Scientist: The site on this TerD family protein from Actinomycetes has a histidine on a loop, just ahead of a short helix. Here are the target and a 66-residue minibinder.

Target: RTTPRPPRPPTRRTTTRSSPRAATPPPGPGYPPPGPGYPPPPGPGGQYPPPGQPQGFQQPGQPVAPPPQQPPAEVSLSKDRPVSLTKGQRVTLRKEGGTALTFVKMGLGWDPVKSRGMFGNRTVDVDLDASVVLFADTNPVDVAYYGQLTSKDGSIRHQGDNLTGEGEGDDEVILVDLTRIPAHVSTLVFIVTSYKGHTFEQIQNAFCRLVDGSNNAELARYTMAGGMPFTAMAMAKVFRVGNDWKMQALGEGFAAKHPGEAMPHLGRFLQHG

Starting binder: MTEEERLEAAKQRVRMYGLFYGPERFSVEVEDGEVRFIKRNPDGSVEVFSSPEEFDEEMARVFREQ

Modelled complex:
Amino acid sequence: RTTPRPPRPPTRRTTTRSSPRAATPPPGPGYPPPGPGYPPPPGPGGQYPPPGQPQGFQQPGQPVAPPPQQPPAEVSLSKDRPVSLTKGQRVTLRKEGGTALTFVKMGLGWDPVKSRGMFGNRTVDVDLDASVVLFADTNPVDVAYYGQLTSKDGSIRHQGDNLTGEGEGDDEVILVDLTRIPAHVSTLVFIVTSYKGHTFEQIQNAFCRLVDGSNNAELARYTMAGGMPFTAMAMAKVFRVGNDWKMQALGEGFAAKHPGEAMPHLGRFLQHG
Amino acid sequence: MTEEERLEAAKQRVRMYGLFYGPERFSVEVEDGEVRFIKRNPDGSVEVFSSPEEFDEEMARVFREQ
Repeated sequence: RTTPRPPRPPTRRTTTRSSPRAATPPPGPGYPPPGPGYPPPPGPGGQYPPPGQPQGFQQPGQPVAPPPQQPPAEVSLSKDRPVSLTKGQRVTLRKEGGTALTFVKMGLGWDPVKSRGMFGNRTVDVDLDASVVLFADTNPVDVAYYGQLTSKDGSIRHQGDNLTGEGEGDDEVILVDLTRIPAHVSTLVFIVTSYKGHTFEQIQNAFCRLVDGSNNAELARYTMAGGMPFTAMAMAKVFRVGNDWKMQALGEGFAAKHPGEAMPHLGRFLQHG
Repeated sequence: MTEEERLEAAKQRVRMYGLFYGPERFSVEVEDGEVRFIKRNPDGSVEVFSSPEEFDEEMARVFREQ
């Protein structure tokens, strides 16, 4: 006889869409088109090649295009407004003013993509499960997920669905007491898994956000474009650097229908450079 | 991958699943230079998988059926 699955906390898809539609123009359907990319600027030493020339060759004397602006590797948290993270960016888990954060929430949410059928719009039922894996260096040592809501040491609690409407429409919330995480735990990796096998092509506005648990202020948010052909995603990691904790946006998709299947994909996040 | 790298990867895979279901439920064996995955079910039955892909597919089934 199989061990009965632990009672799943109710996952309620009654989360309201908290994004104001009137304040933000929607992105275009699907992936944004390539921007007005890089027609090479006209300049000394070269003209833009005629249409149809491959862009994979370099002509002698062409001016070097200016490097694209890159976002900084790390941004600072601010008390005035949340930070919008791009993929790969980090924040140190300190308040403006230098006081370390102690209790945070990781809010995770998504919207299903409405599809147009011949008989009107319909919503695909996409159920994602959030989990967090705790690592000691490269070794996984604990998890929190619907089948084990609290880490063994009590520092991390998966709350299941969040129906409070505390502004942001989180579908899942994971509470983290940074002061209680055992010293040998160096990294937390937050993963979302589509256990029914639907891909992230069928969701939009997937996000993770960092919330100060003492006052429920959103501190940082990472929002991903939809349309990814994966069944799982590493959303973010939280890790030690010296006496600090940092959060980094990951946004890396992979094939996994069980968070345990994610292990080959997680090793690369365990080096923090 | 070398044989040692395959074995270490298999051990980490088993450790990961053990976090969800108990460390005693899974193990890795090496037989004739090949890595095998062992799943011990609560009813006492034992299943053997010759590839990580086959093992992952079984665990995905377990996850969906709970």

Colleague: That is the target's His258. Every structure and change in binding here is computed, with no measurement behind it.

Scientist: Does the F20E/Y21W mutant bind less well than the starting sequence?

Colleague: No, it is predicted to bind just as well, in a different pose. On the binder's first helix, Phe20 lies against the target's Val143, Tyr145, His258 and Pro259, while Glu20 keeps only His258. Trp21 loses Tyr21's hydrogen bond to that histidine. These losses don't explain the tie, and the parent sequence stays.

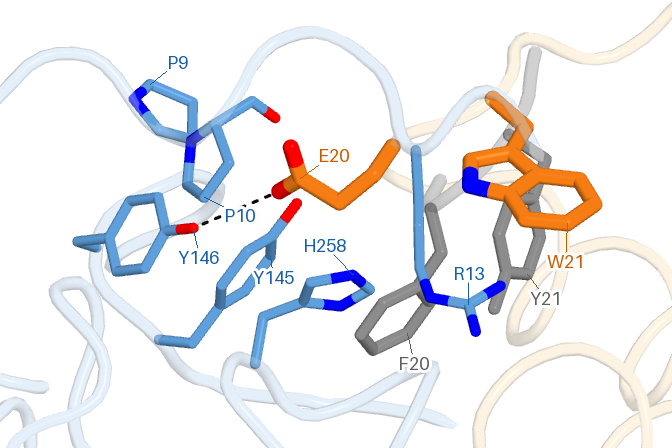
F20E/Y21W near target Tyr145 and His258, with old side chains gray, new ones orange and target residues blue. Only one of the repeated predictions is pictured each time, with dashes for its possible hydrogen bonds; the text counts only contacts that most of the models share.

Scientist: What's L19F/E65Q likely to do to binding?

Colleague: Likely diminish it sharply, with no reliable pose emerging. The binder's Leu19 rests on the target strand from Pro140 to Val143, where a ring may be too bulky. Its Glu65 has no lasting contact to lose.

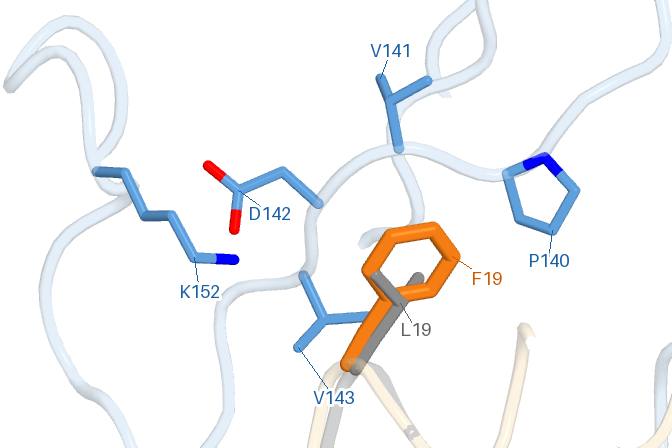
L19F, overlaid on the earlier pose, beside target Pro140 to Val143.

Scientist: Does R13Q/D56N make the binder bind better?

Colleague: Yes, predicted binding goes up, and this becomes the parent sequence. The binder's Gln13 touches target Pro264, as the arginine does. On the second helix, Asn56 keeps Asp56's contact with target Glu261 without the negative charge, plausibly relieving repulsion, though neither substitution is tested alone. The pose shifts, bringing binder Arg64 against target Tyr195.

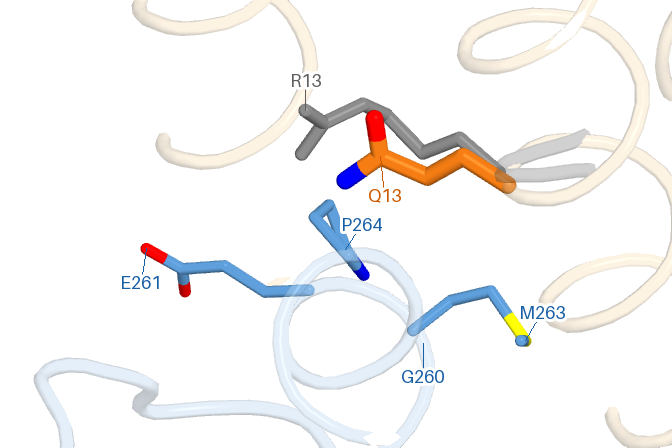
R13Q beside target Gly260, Glu261, Met263 and Pro264.

Scientist: Does Q12E/A60L bind less well than that parent sequence?

Colleague: Yes, less well, by prediction. The binder's Leu60 extends alanine's contact with target Lys257 to Tyr195 and His258. But Glu12 loses Gln12's hydrogen bond to the target's Thr138 backbone, perhaps because a carboxylate cannot donate one. Binder Arg15 and Tyr17 also lose hydrogen bonds as the pose moves.

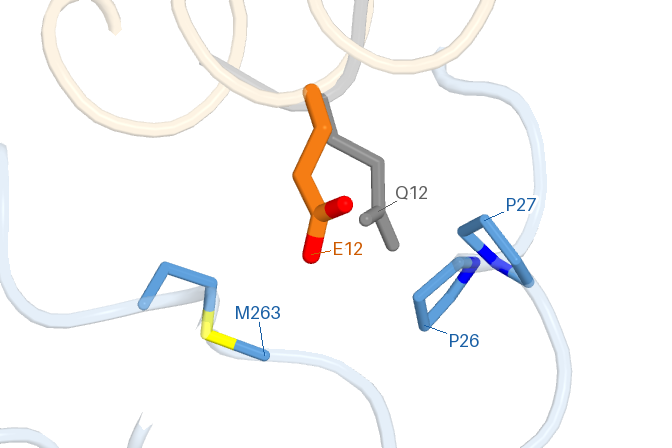
Q12E near target Met263.

Scientist: What's M16F/E54R likely to do?

Colleague: Likely weaken binding greatly. The binder's Met16 sits among target Val133, Pro140, Gly260 and Met263. Phe16 adds Pro259, but the pose shifts and binder Tyr17 and Leu19 lose contacts, suggesting that a rigid ring fits poorly. Position 54 makes no steady contact either way.

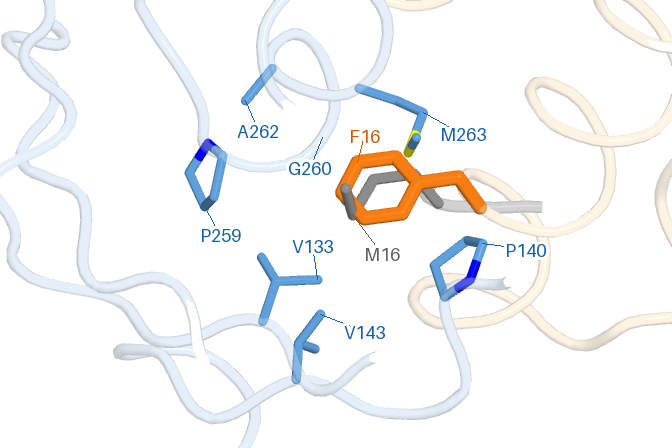
M16F among target Val133, Pro140, Pro259, Gly260 and Met263.

Scientist: Does F20H/E54A improve binding?

Colleague: No, predicted binding is much worse, without a trustworthy pose. Histidine is more polar than the binder's Phe20 and may suit the greasy surface of target Val143 and Pro259 less well. Binder Glu54 lies outside the interface.

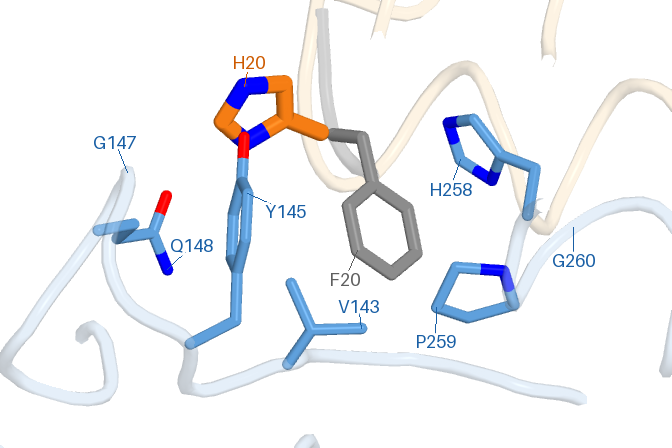
F20H, overlaid on the earlier pose, near target Val143, Tyr145 and Pro259.

Scientist: Does A60L/F63Y bind less well than the parent sequence?

Colleague: No, it is predicted to bind better, and both substitutions carry forward. The binder's Tyr63 keeps Phe63's contacts with target Tyr145, Tyr195, His258 and Pro259, gives up Tyr146, and gains a hydrogen bond to Asp129, which its new hydroxyl allows. Leu60 touches target Lys257, as alanine does. In the shifted pose, binder Gln13 and Arg64 hydrogen-bond to the target backbone at Gly260 and Tyr195, while Tyr17 loses its bond to the Glu261 backbone.

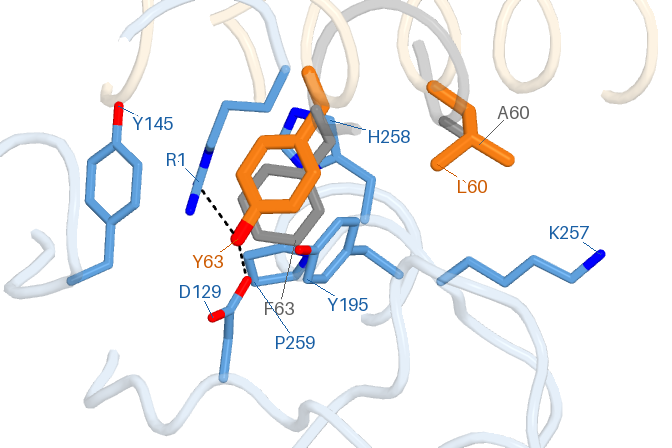
A60L/F63Y with target Asp129, Tyr145, Tyr195, Lys257 and His258.

Scientist: What should F20Y/Y63F do to binding?

Colleague: Likely reduce it severely. The binder's Tyr20 gains a hydrogen bond to target Ser131 but leaves His258 and Gly260. Phe63 loses the bond to target Asp129 and the contacts with Tyr145 and Pro259. Either change could be responsible.

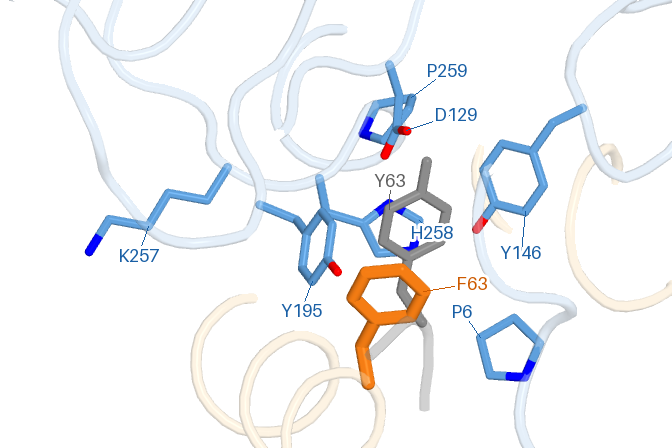
Y63F near target Asp129, Tyr195 and His258.

Scientist: Does Y63F/R64E strengthen binding?

Colleague: No, modelled binding falls a long way. The binder's Phe63 again lacks the bond to target Asp129. Glu64 removes a positive charge near target Lys257, which might seem helpful, but forfeits Arg64's packing and hydrogen bond with Tyr195.

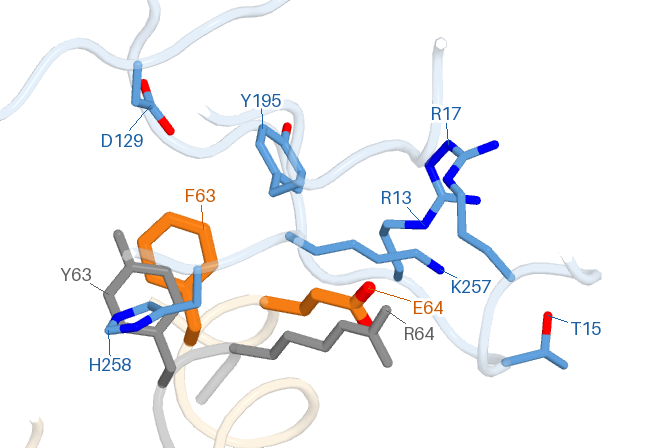
Y63F/R64E near target Asp129, Tyr195 and Lys257.

Scientist: Is Y17M/Y63F a weaker binder than the parent sequence?

Colleague: Yes, far weaker in the prediction. The binder's Tyr17 lies against target His258 and Gly260, whereas Met17 finds no steady partner. Phe63 moves from target Asp129 and Tyr195 toward Gly260 and Glu261, and binder Asn56, Leu60 and Arg64 lose contacts too. The hydroxyl may help hold the second helix in place.

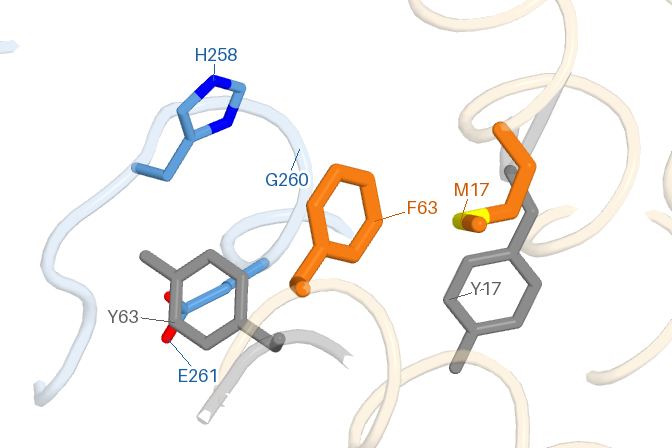
Y17M/Y63F near target His258, Gly260 and Glu261.

Scientist: What's the likely effect of Y21H/Y63M?

Colleague: Likely a steep drop in binding. The binder's His21 loses Tyr21's packing and hydrogen bond with target His258. Met63, with neither ring nor hydroxyl, touches only target Gly260. The pose shifts, and binder Tyr17 comes away as well.

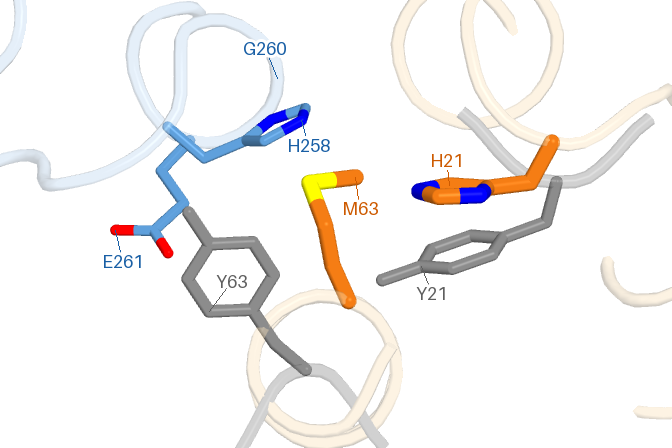
Y21H/Y63M near target His258, Gly260 and Glu261.

Scientist: Does Q12V/L60F bind better?

Colleague: No, it is expected to bind far worse, despite a new salt bridge from binder Glu57 to target Lys257. Phe60 touches that same lysine, as leucine does. The binder's Val12 still meets target Met263 but cannot hydrogen-bond to Thr138, the same loss seen with glutamate. Gln13 also loses its bond to the target backbone.

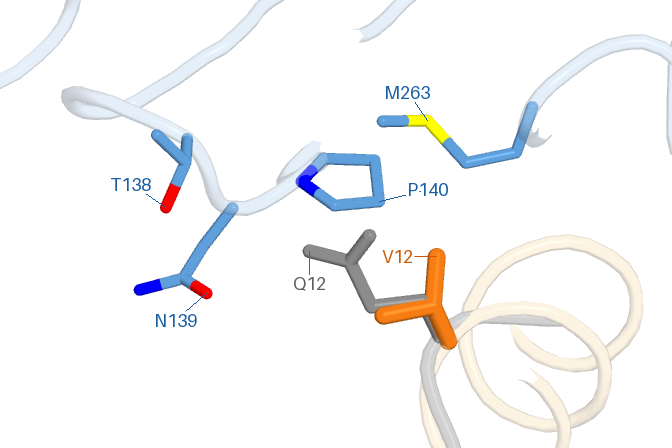
Q12V beside target Thr138, Asn139 and Met263.

Scientist: Does L19A/M59L bind less well than the parent sequence?

Colleague: Yes, the predicted loss is large, and no dependable pose appears. The binder's Met59 only grazes target His258, while Leu19 covers the strand from Pro140 to Val143. Alanine may be too small there and phenylalanine too big, though each comes with a second substitution.

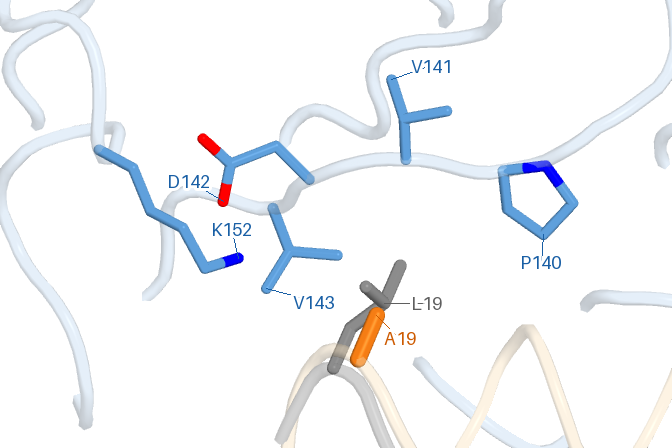
L19A, overlaid on the earlier pose, beside target Pro140 to Val143.

Scientist: What's F20Y/Q66E likely to do?

Colleague: Likely diminish binding greatly. The binder's Tyr20 keeps most of Phe20's contacts, and its last residue, 66, has no steady contact in either form. Binder Tyr63 loses target Tyr145, and Gln13 its bond to Gly260. The added hydroxyl may disturb the fit, but these modest changes hardly explain so large a drop.

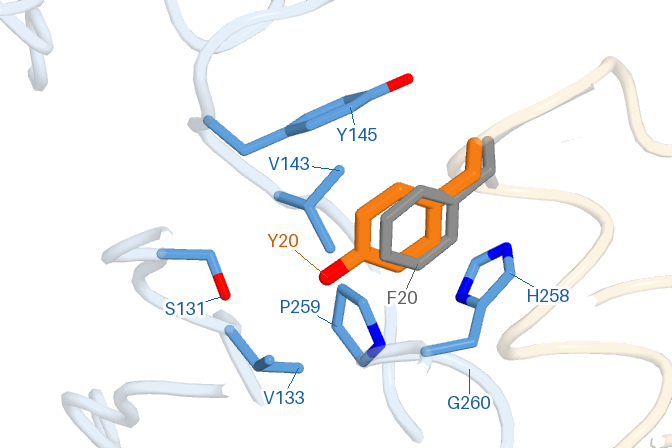
F20Y among target Ser131, Val143, Tyr145 and Pro259.

Scientist: Does R15S/F20N improve binding?

Colleague: No, computed binding is far worse, and the pose is uncertain. Serine may be too short to replace the binder's Arg15 against target Pro140. Small, polar asparagine probably covers the target's Val143 and Pro259 poorly compared with Phe20.

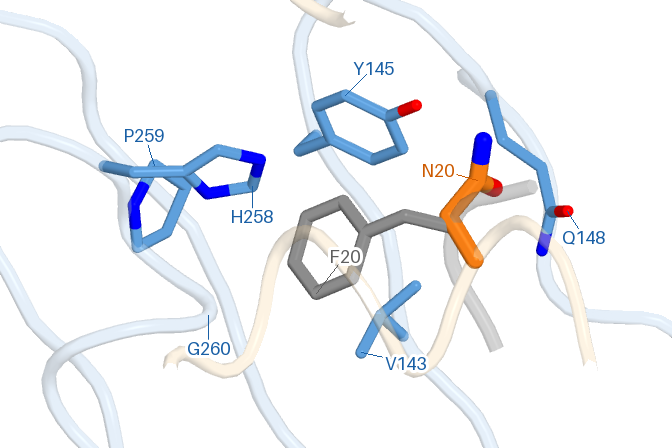
F20N, overlaid on the earlier pose, near target Val143, Tyr145 and Pro259.

Scientist: Does F20M/F55L bind less well than the parent sequence?

Colleague: No, it is predicted to bind better, and becomes the parent sequence. The binder's Met20 keeps Phe20's contacts with target Tyr145 and Pro259 and adds a backbone hydrogen bond to Tyr145. It gives up Val143, His258 and Gly260, while binder Met16 gains Val143 and Pro259. A flexible, nonpolar side chain may let the helix settle, although position 55, which has no steady target contact, could contribute indirectly.

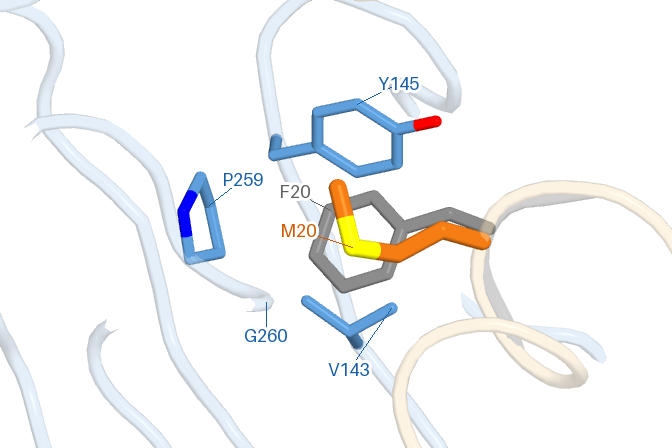
F20M beside target Val143, Tyr145, Pro259 and Gly260.

Scientist: Which design is best overall?

Colleague: That one, combining R13Q/D56N, A60L/F63Y and F20M/F55L. It is predicted to bind far better than the start, with a confidently modelled interface.

Final binder: MTEEERLEAAKQQVRMYGLMYGPERFSVEVEDGEVRFIKRNPDGSVEVFSSPEELNEEMLRVYREQ

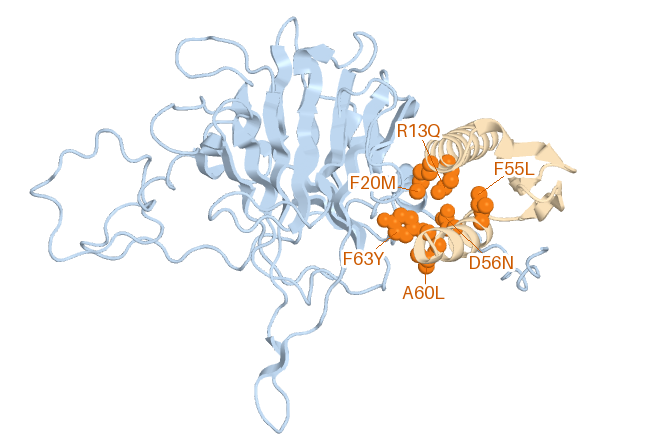
The final complex, with the target pale blue, the binder pale orange and side chains that differ from the start as orange spheres.

Scientist: So what does this target want from a binder?

Colleague: The substitutions come in pairs, so individual preferences are inferences. On the binder's first helix, the predictions favor Met16, Leu19 and Met20, nonpolar side chains covering target Val133, Pro140 to Val143, Tyr145 and Pro259. Gln12 and Gln13 supply hydrogen bonds to the target backbone, and Tyr17 rests on His258.

On the second helix, they favor neutral Asn56 beside target Glu261, Leu60 against Lys257, Arg64 on Tyr195, and Tyr63 with its ring packed and its hydroxyl bonded to Asp129. Every mutant that gives up that tyrosine fares far worse.

They argue against phenylalanine at binder positions 16, 19 or 60, alanine at 19, and losing the hydrogen-bond donor at 12. They also disfavor histidine, asparagine or tyrosine at 20, where glutamate only breaks even in a different pose.